Biochemist: The site is mostly exposed beta strands, where a tryptophan and some valines lie among lysines and small polar side chains. How does a helical binder cover the greasy parts while satisfying their polar neighbors? The target is large ribosomal subunit protein bL9 from an unclassified member of the Spirochaetota, possibly just one domain of it.

Target sequence: MKVILVKDIPELGEEGDVVDVRPGYARNYLFPKGLAVENNQFNQNRIKAQRKKFELKKIKKREEAIKLAEELSNLSINITASVAKNDKLFGAIHEADIAKALSDLGYTVEKKNIMLKDPIKALGVYKVPVKIYEDIKAELKVWVVKE

Starting minibinder, 67 residues: SPMLMRLYRLVRDVHKTSGLRGRARREFAALLKQLERVAQKDGSPANQREANRILDQMADVYLEANA

Backbone model:
């Protein structure tokens, strides 16, 4: 029996795939759980329309991410820090501090997406990669300056 | 603008410790003078955008020199 998957199912396939399954498995598990639909012309047309709507949404989201990445890559943010006499920080600057500085400027970026290799321990300028969406990254310029 | 003047002074401190030499030092110093002139203006959104543009150029000079 051929069915159209409406969600990704490990070991069966991806959303939109037509797969051959035992009729009992389809009727007793896949259809009641909303995981697949019968492979007929009506359902093919509905699934194709939903996939097109979903793909258009992904394209728009990707376009917004490219715009944001360009905007952030042309931005410099400042973080003030307390320093010892040799320009070493009294503490360190972490991803959370960068996320906070971005939030104060109106940008919501999760700290897990701020790719800071090591905590910042000295004054200077740092280039910090920021994951935005899929493979799209920004290069944020972070100025660590004396208070 | 007091806010922009504070930003200028903070960036000037980075310049003092930068270790920049030659062309990069001259470019950074020239941009710092531009930032000072903008910092002396009011804090309008247009002047804030110009200050940020200059700051971004200065960061690029610093990072390229230390790459």
């Amino acid at each position: 029996m051929k069915v159209i998957l409406v969600k990704d199912i490990p070991e069966l396939g991806e959303e939109g795939d037509v797969v051959d399954v035992r009729p009992g498995y389809a009727r007793n598990y896949l259809f009641p759980k909303g995981l697949a639909v019968e492979n007929n012309q009506f359902n093919q047309n509905r699934i194709k329309a939903q996939r097109k709507k979903f793909e258009l949404k992904k394209i728009k989201k990707r376009e917004e991410a490219i715009k944001l990445a360009e905007e952030l890559s042309n931005l410099s943010i400042n973080i003030t820090a307390s320093v010892a006499k040799n320009d070493k920080l009294f503490g360190a600057i972490h991803e959370a501090d960068i996320a906070k500085a971005l939030s104060d400027l109106g940008y919501t970026v999760e700290k897990k997406n701020i790719m800071l290799k090591d905590p910042i321990k000295a004054l200077g300028v740092y280039k910090v990669p920021v994951k935005i969406y899929e493979d799209i990254k920004a290069e944020l310029k972070v100025w660590v300056v004396k208070e | 603008s007091p806010m922009l003047m504070r930003l200028y002074r903070l960036v000037r401190d980075v310049h003092k410790t930068s270790g920049l030499r030659g062309r990069a030092r001259r470019e950074f110093a020239a941009l710092l003078k531009q930032l000072e002139r903008v910092a002396q203006k009011d804090g309008s959104p247009a002047n804030q955008r110009e200050a940020n543009r200059i700051l971004d150029q200065m960061a690029d000079v610093y990072l390229e020199a230390n790459a």

Structural biologist: Every structure and binding effect here is computed, and none is measured. In the starting model, the target's Trp143 is surrounded by binder residues Val11 and Val14 from the first helix, Phe28 from the second, and Leu55, Met58 and Ala59 from the third. The binder's Asp56 and Asp60 form salt bridges with the target's Lys141. This design is our initial baseline, and any candidate that improves on the baseline replaces it.

Biochemist: What does Ala59Trp do to the binder?

Structural biologist: It is predicted to weaken binding. Ala59 rests against the target's Lys141 and Trp143, and with tryptophan there the binder has no reliable pose. I infer that a methyl group fits where an indole ring has too little room.

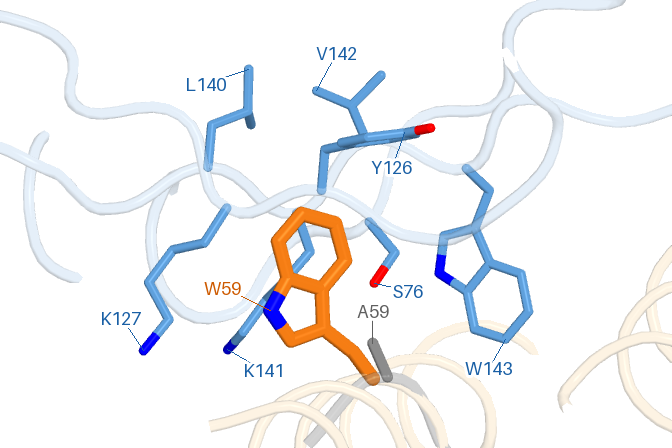
Ala59Trp laid onto the baseline pose near target Lys127, Lys141 and Trp143, with the old side chain gray, the new one orange and target residues blue. The close-ups each come from a single predicted structure, whose polar contacts are dashed; the discussion ignores those that don't recur across predictions.

Biochemist: And Tyr62Trp, also in the third helix?

Structural biologist: That is expected to hurt. Tyr62 lies against the target's Gly124 and Val125, where glycine's lack of a side chain can let a ring approach the backbone. The candidate cannot be placed with confidence, so it is only a guess that the wider ring fits poorly.

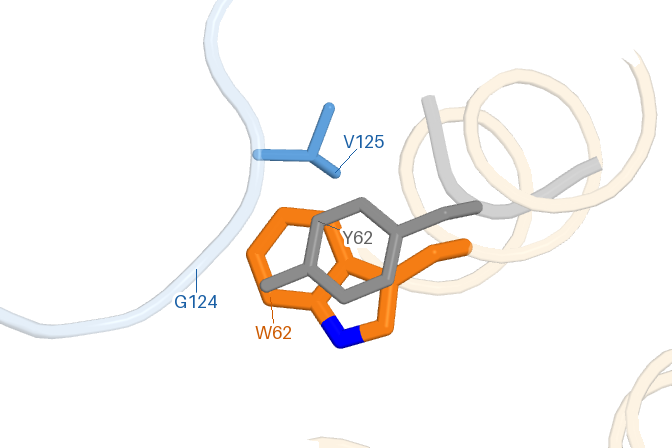
Tyr62Trp beside target Gly124 and Val125.

Biochemist: What about Tyr62His?

Structural biologist: Weaker binding is predicted, again with an uncertain pose. Histidine is smaller and more polar, and may cover Gly124 and Val125 less well. Aromatic character alone seems insufficient, and the baseline keeps tyrosine.

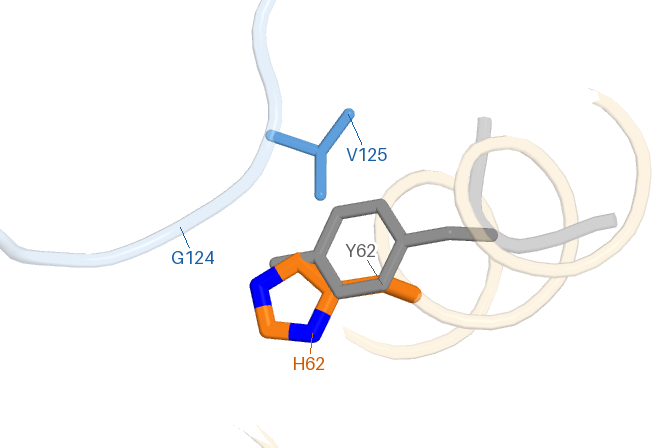
Tyr62His with target Gly124 and Val125.

Biochemist: How does Leu10Phe fare, over in the first helix?

Structural biologist: The edit is expected to hurt. Leu10 contacts the target's Thr80 and Val145, while the phenylalanine candidate has no dependable placement. Perhaps a rigid ring follows those branched side chains less closely than leucine does.

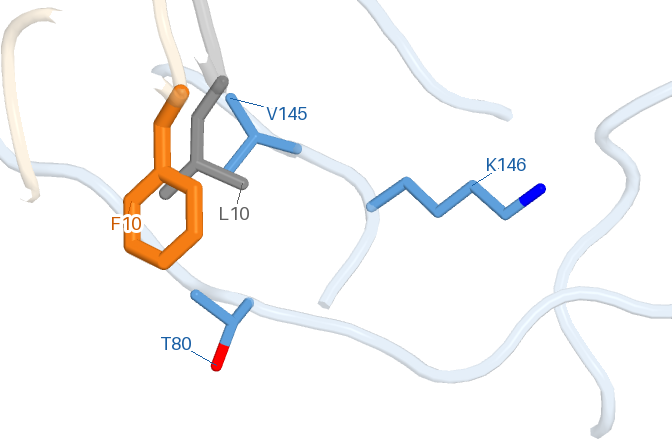
Leu10Phe near target Thr80, Val145 and Lys146.

Biochemist: And Val14Leu, a turn along that helix?

Structural biologist: This one is predicted to strengthen binding. Val14 touches the target's Trp143 and Val145. Leucine keeps both and also reaches Leu123, in a target loop, and Gly124. The extra carbon probably lets it bury more nonpolar surface. Leu14 joins the baseline.

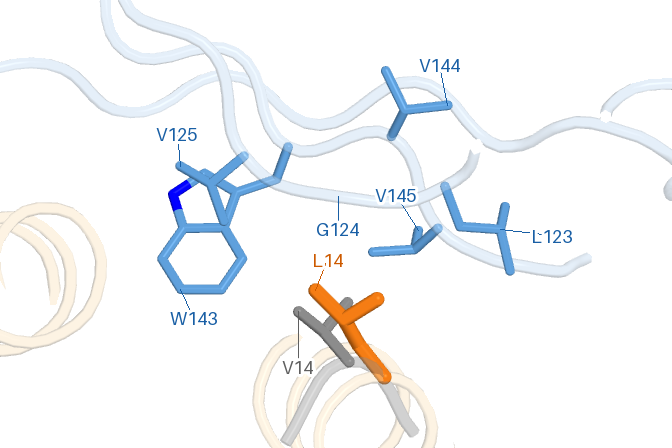
Val14Leu among target Leu123, Gly124, Trp143 and Val145.

Biochemist: What happens with Leu63Val?

Structural biologist: Binding is predicted to weaken sharply. In the current baseline, Leu63 on the third helix leans on the target's Lys127, whose long carbon stem offers a nonpolar surface. The candidate has no trustworthy pose. Valine may fall short of that stem, and it is also less suited to a helix.

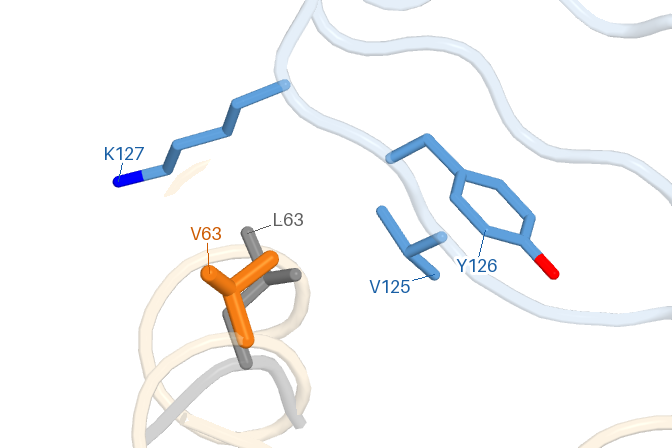
Leu63Val near target Val125, Tyr126 and Lys127.

Biochemist: And Met58Ile?

Structural biologist: It is expected to hurt badly. Met58 lies against the target's Trp143, and a flexible, sulfur-containing chain is a good partner for an aromatic ring. With isoleucine the binding arrangement is unresolved. Branching next to the backbone may prevent the same close fit.

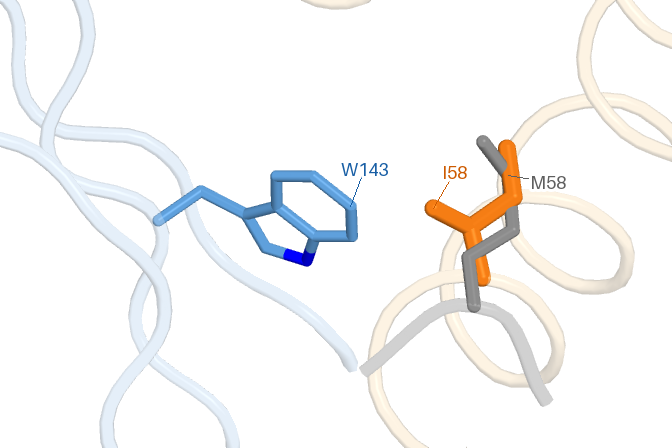
Met58Ile beside target Trp143.

Biochemist: What does Leu10Phe do now that Leu14 is present?

Structural biologist: It is again predicted to weaken binding. Leu10 still touches Thr80 and Val145 in the baseline, and the ring again leaves the pose in doubt. The preference for leucine holds with either neighbor at position 14.

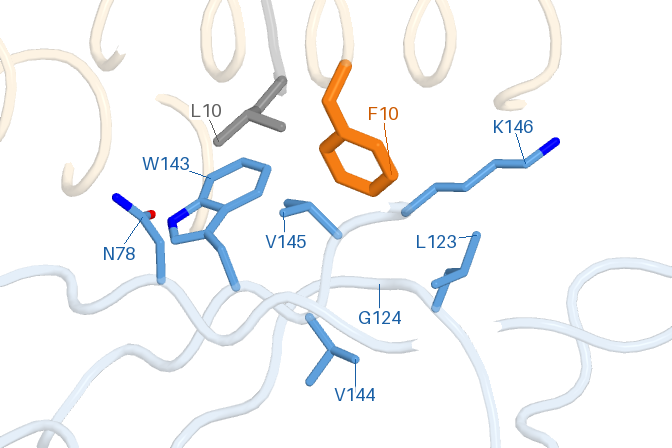
Leu10Phe near target Trp143, Val145 and Lys146.

Biochemist: How about Leu14Trp?

Structural biologist: A large loss of binding is predicted. Leu14 fits among the target's Leu123, Gly124, Trp143 and Val145, but no convincing pose emerges with tryptophan. A space that welcomes the step from valine to leucine is probably too small for a double ring.

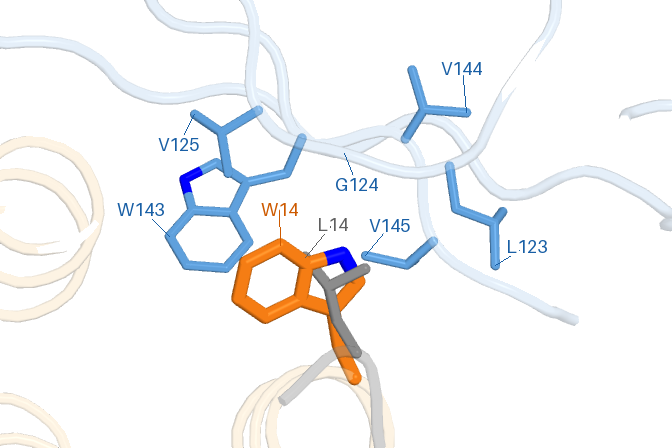
Leu14Trp among target Leu123, Gly124, Trp143 and Val145.

Biochemist: And Leu55Phe, in the third helix?

Structural biologist: That is expected to hurt. Phenylalanine touches the target's Ser76 and Trp143, just as leucine does, so the contacts do not explain the loss. The ring finds no new partner, and the baseline is unchanged.

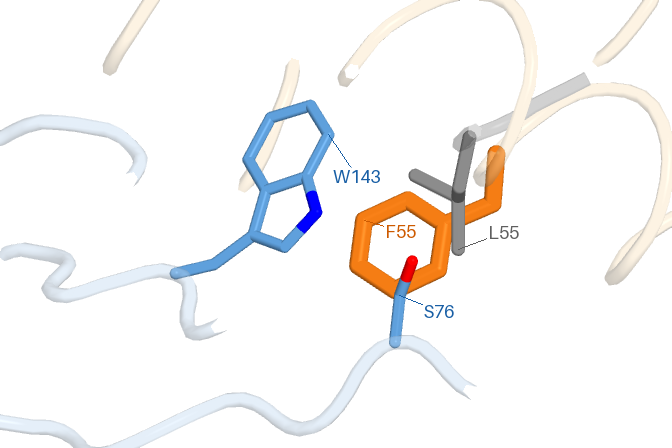
Leu55Phe beside target Ser76 and Trp143.

Biochemist: What is the prediction for Leu63Asp?

Structural biologist: It is predicted to weaken binding greatly. Leu63's partner is Lys127, so an acid might seem a natural match, yet the candidate has no reliable pose. I infer that this position needs to cover the lysine's carbon stem, which a short, charged side chain does poorly.

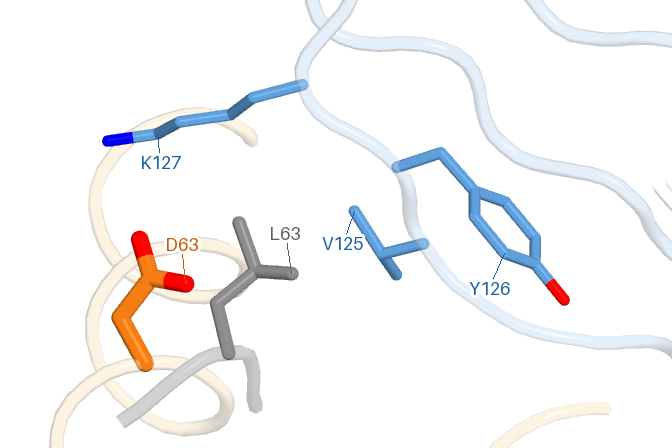
Leu63Asp laid onto the baseline pose near target Val125, Tyr126 and Lys127.

Biochemist: And Ala59Val?

Structural biologist: Expect it to hurt severely. Ala59 sits against Trp143 in this baseline, and even this modest enlargement leaves the binder's placement uncertain. Taken with the tryptophan candidate, that suggests the helix runs too close to the target to accept much more than a methyl group.

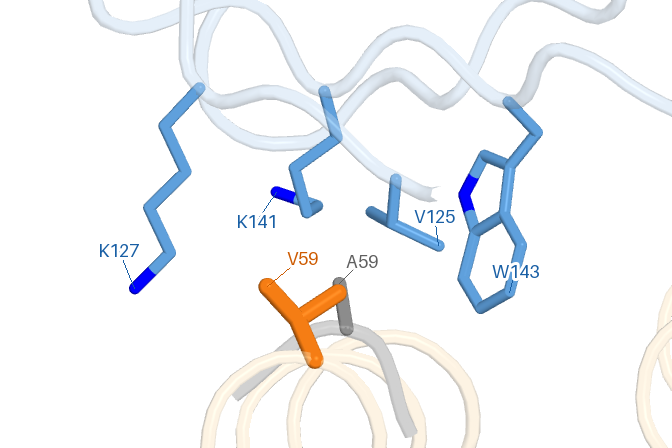
Ala59Val near target Val125, Lys127, Lys141 and Trp143.

Biochemist: What about Leu63Phe?

Structural biologist: It is predicted to weaken binding, though by less than valine or aspartate. There is no credible pose to compare with leucine's contact on Lys127. The ring may preserve some nonpolar reach while having the wrong shape, and Leu63 stays.

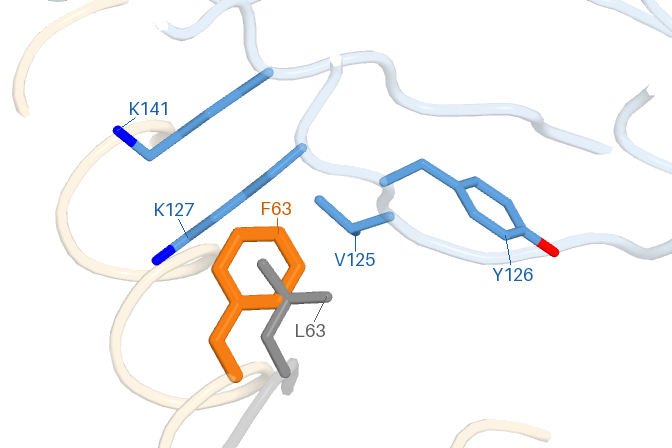
Leu63Phe near target Val125, Tyr126, Lys127 and Lys141.

Biochemist: How does Met58Val compare with the baseline?

Structural biologist: It is expected to hurt a great deal, and its pose is unsettled. Like isoleucine, valine branches at the beta carbon and lacks methionine's reach. Both results suggest that this contact with Trp143 needs a long, pliable chain.

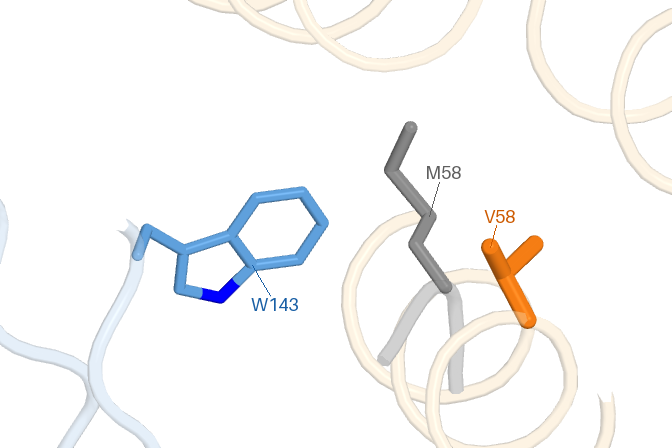
Met58Val beside target Trp143.

Biochemist: And Asn52Gln, earlier in the third helix?

Structural biologist: Stronger binding is predicted. Asn52 only grazes the target's Asn74, Leu75 and Ser76, whereas glutamine forms a hydrogen bond to the Ser76 backbone. An extra methylene apparently brings the amide within range. The binder's Thr17 also gains a contact with the target's Asp87, so the benefit may not be wholly local. Gln52 is carried forward with Leu14.

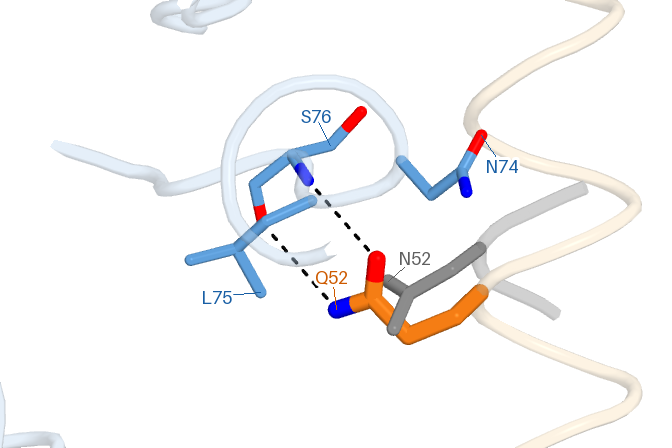
Asn52Gln near target Asn74, Leu75 and Ser76.

Biochemist: What does Leu14Asn do?

Structural biologist: The edit is predicted to weaken binding drastically. Leucine's contacts with Leu123, Gly124, Trp143 and Val145 give way to a complex that cannot be modelled confidently. Asparagine has a similar outline, but burying its amide among nonpolar groups probably costs hydrogen bonds to water without replacing them.

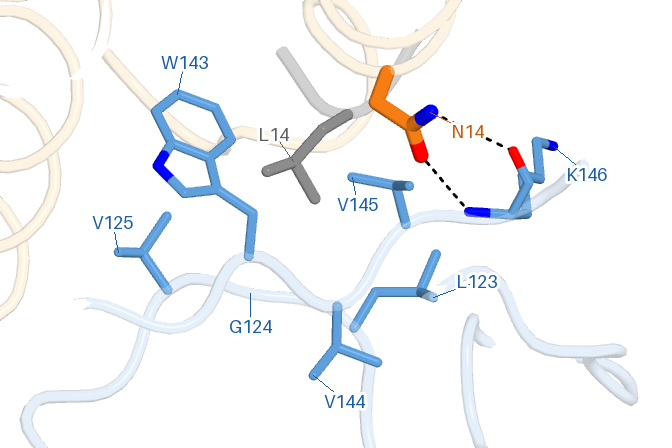
Leu14Asn among target Leu123, Gly124, Trp143 and Val145.

Biochemist: And Leu55Gln?

Structural biologist: It is expected to help greatly. In the baseline with Gln52, Leu55 touches only the target's Trp143. Glutamine keeps that contact, lies against Ser76 and forms a hydrogen bond with Asn78. Its carbon stem seems to serve the ring while its amide serves the polar border, which neither leucine nor phenylalanine can hydrogen-bond to through its side chain. This candidate becomes the baseline.

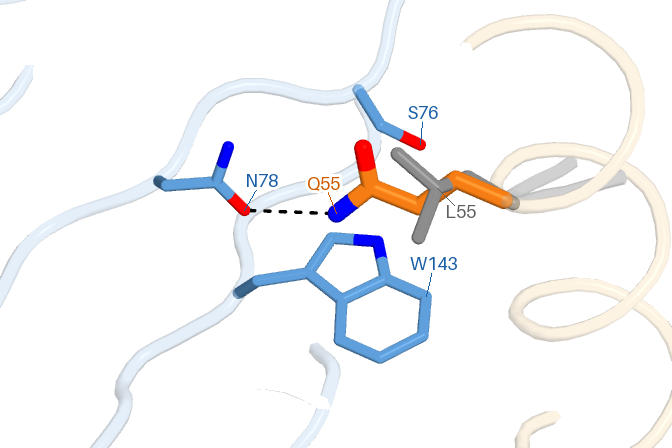
Leu55Gln with target Ser76, Asn78 and Trp143.

Biochemist: Which design comes out best overall?

Structural biologist: The one carrying Val14Leu + Asn52Gln + Leu55Gln. It is predicted to bind far more strongly than the starting design, and its interface is modelled with confidence.

Final sequence: SPMLMRLYRLVRDLHKTSGLRGRARREFAALLKQLERVAQKDGSPANQREAQRIQDQMADVYLEANA

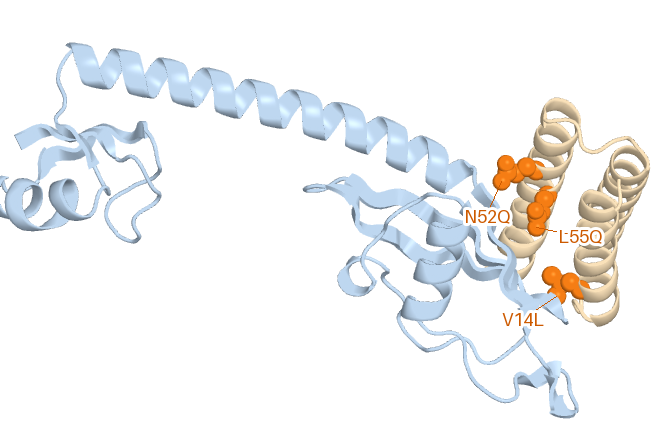
The whole final complex, with the target pale blue, the binder pale orange and the side chains that differ from the start shown as orange spheres.

Biochemist: So what does this target want from a binder?

Structural biologist: The predictions favor a closely fitted nonpolar core around the target's Trp143, supplied by the binder's Val11, Leu14, Phe28, Met58 and Ala59. Position 14 does best with a medium-sized aliphatic side chain, 58 with flexible methionine and 59 with tiny alanine. Around that core, they favor Leu10 on Thr80 and Val145, Tyr62 on Gly124 and Val125, and Leu63 on the strand from Val125 to Lys127.

At the polar border, the predictions favor glutamine at binder positions 55 and 52. Gln55 reaches the target's Asn78, though Gln52's hydrogen bond is not evident in the final model, so its role is less certain. The binder's Asp56 and Asp60 pair with Lys141, but like Val11 and Phe28 they are never varied here.

The predictions argue against aromatic rings at 10, 14, 55, 59 and 63, beta-branched replacements at 58, 59 and 63, and tryptophan or histidine at 62. They also disfavor short polar side chains at 14 and 63. A polar group appears most useful where it can reach a partner while the nonpolar contact stays intact.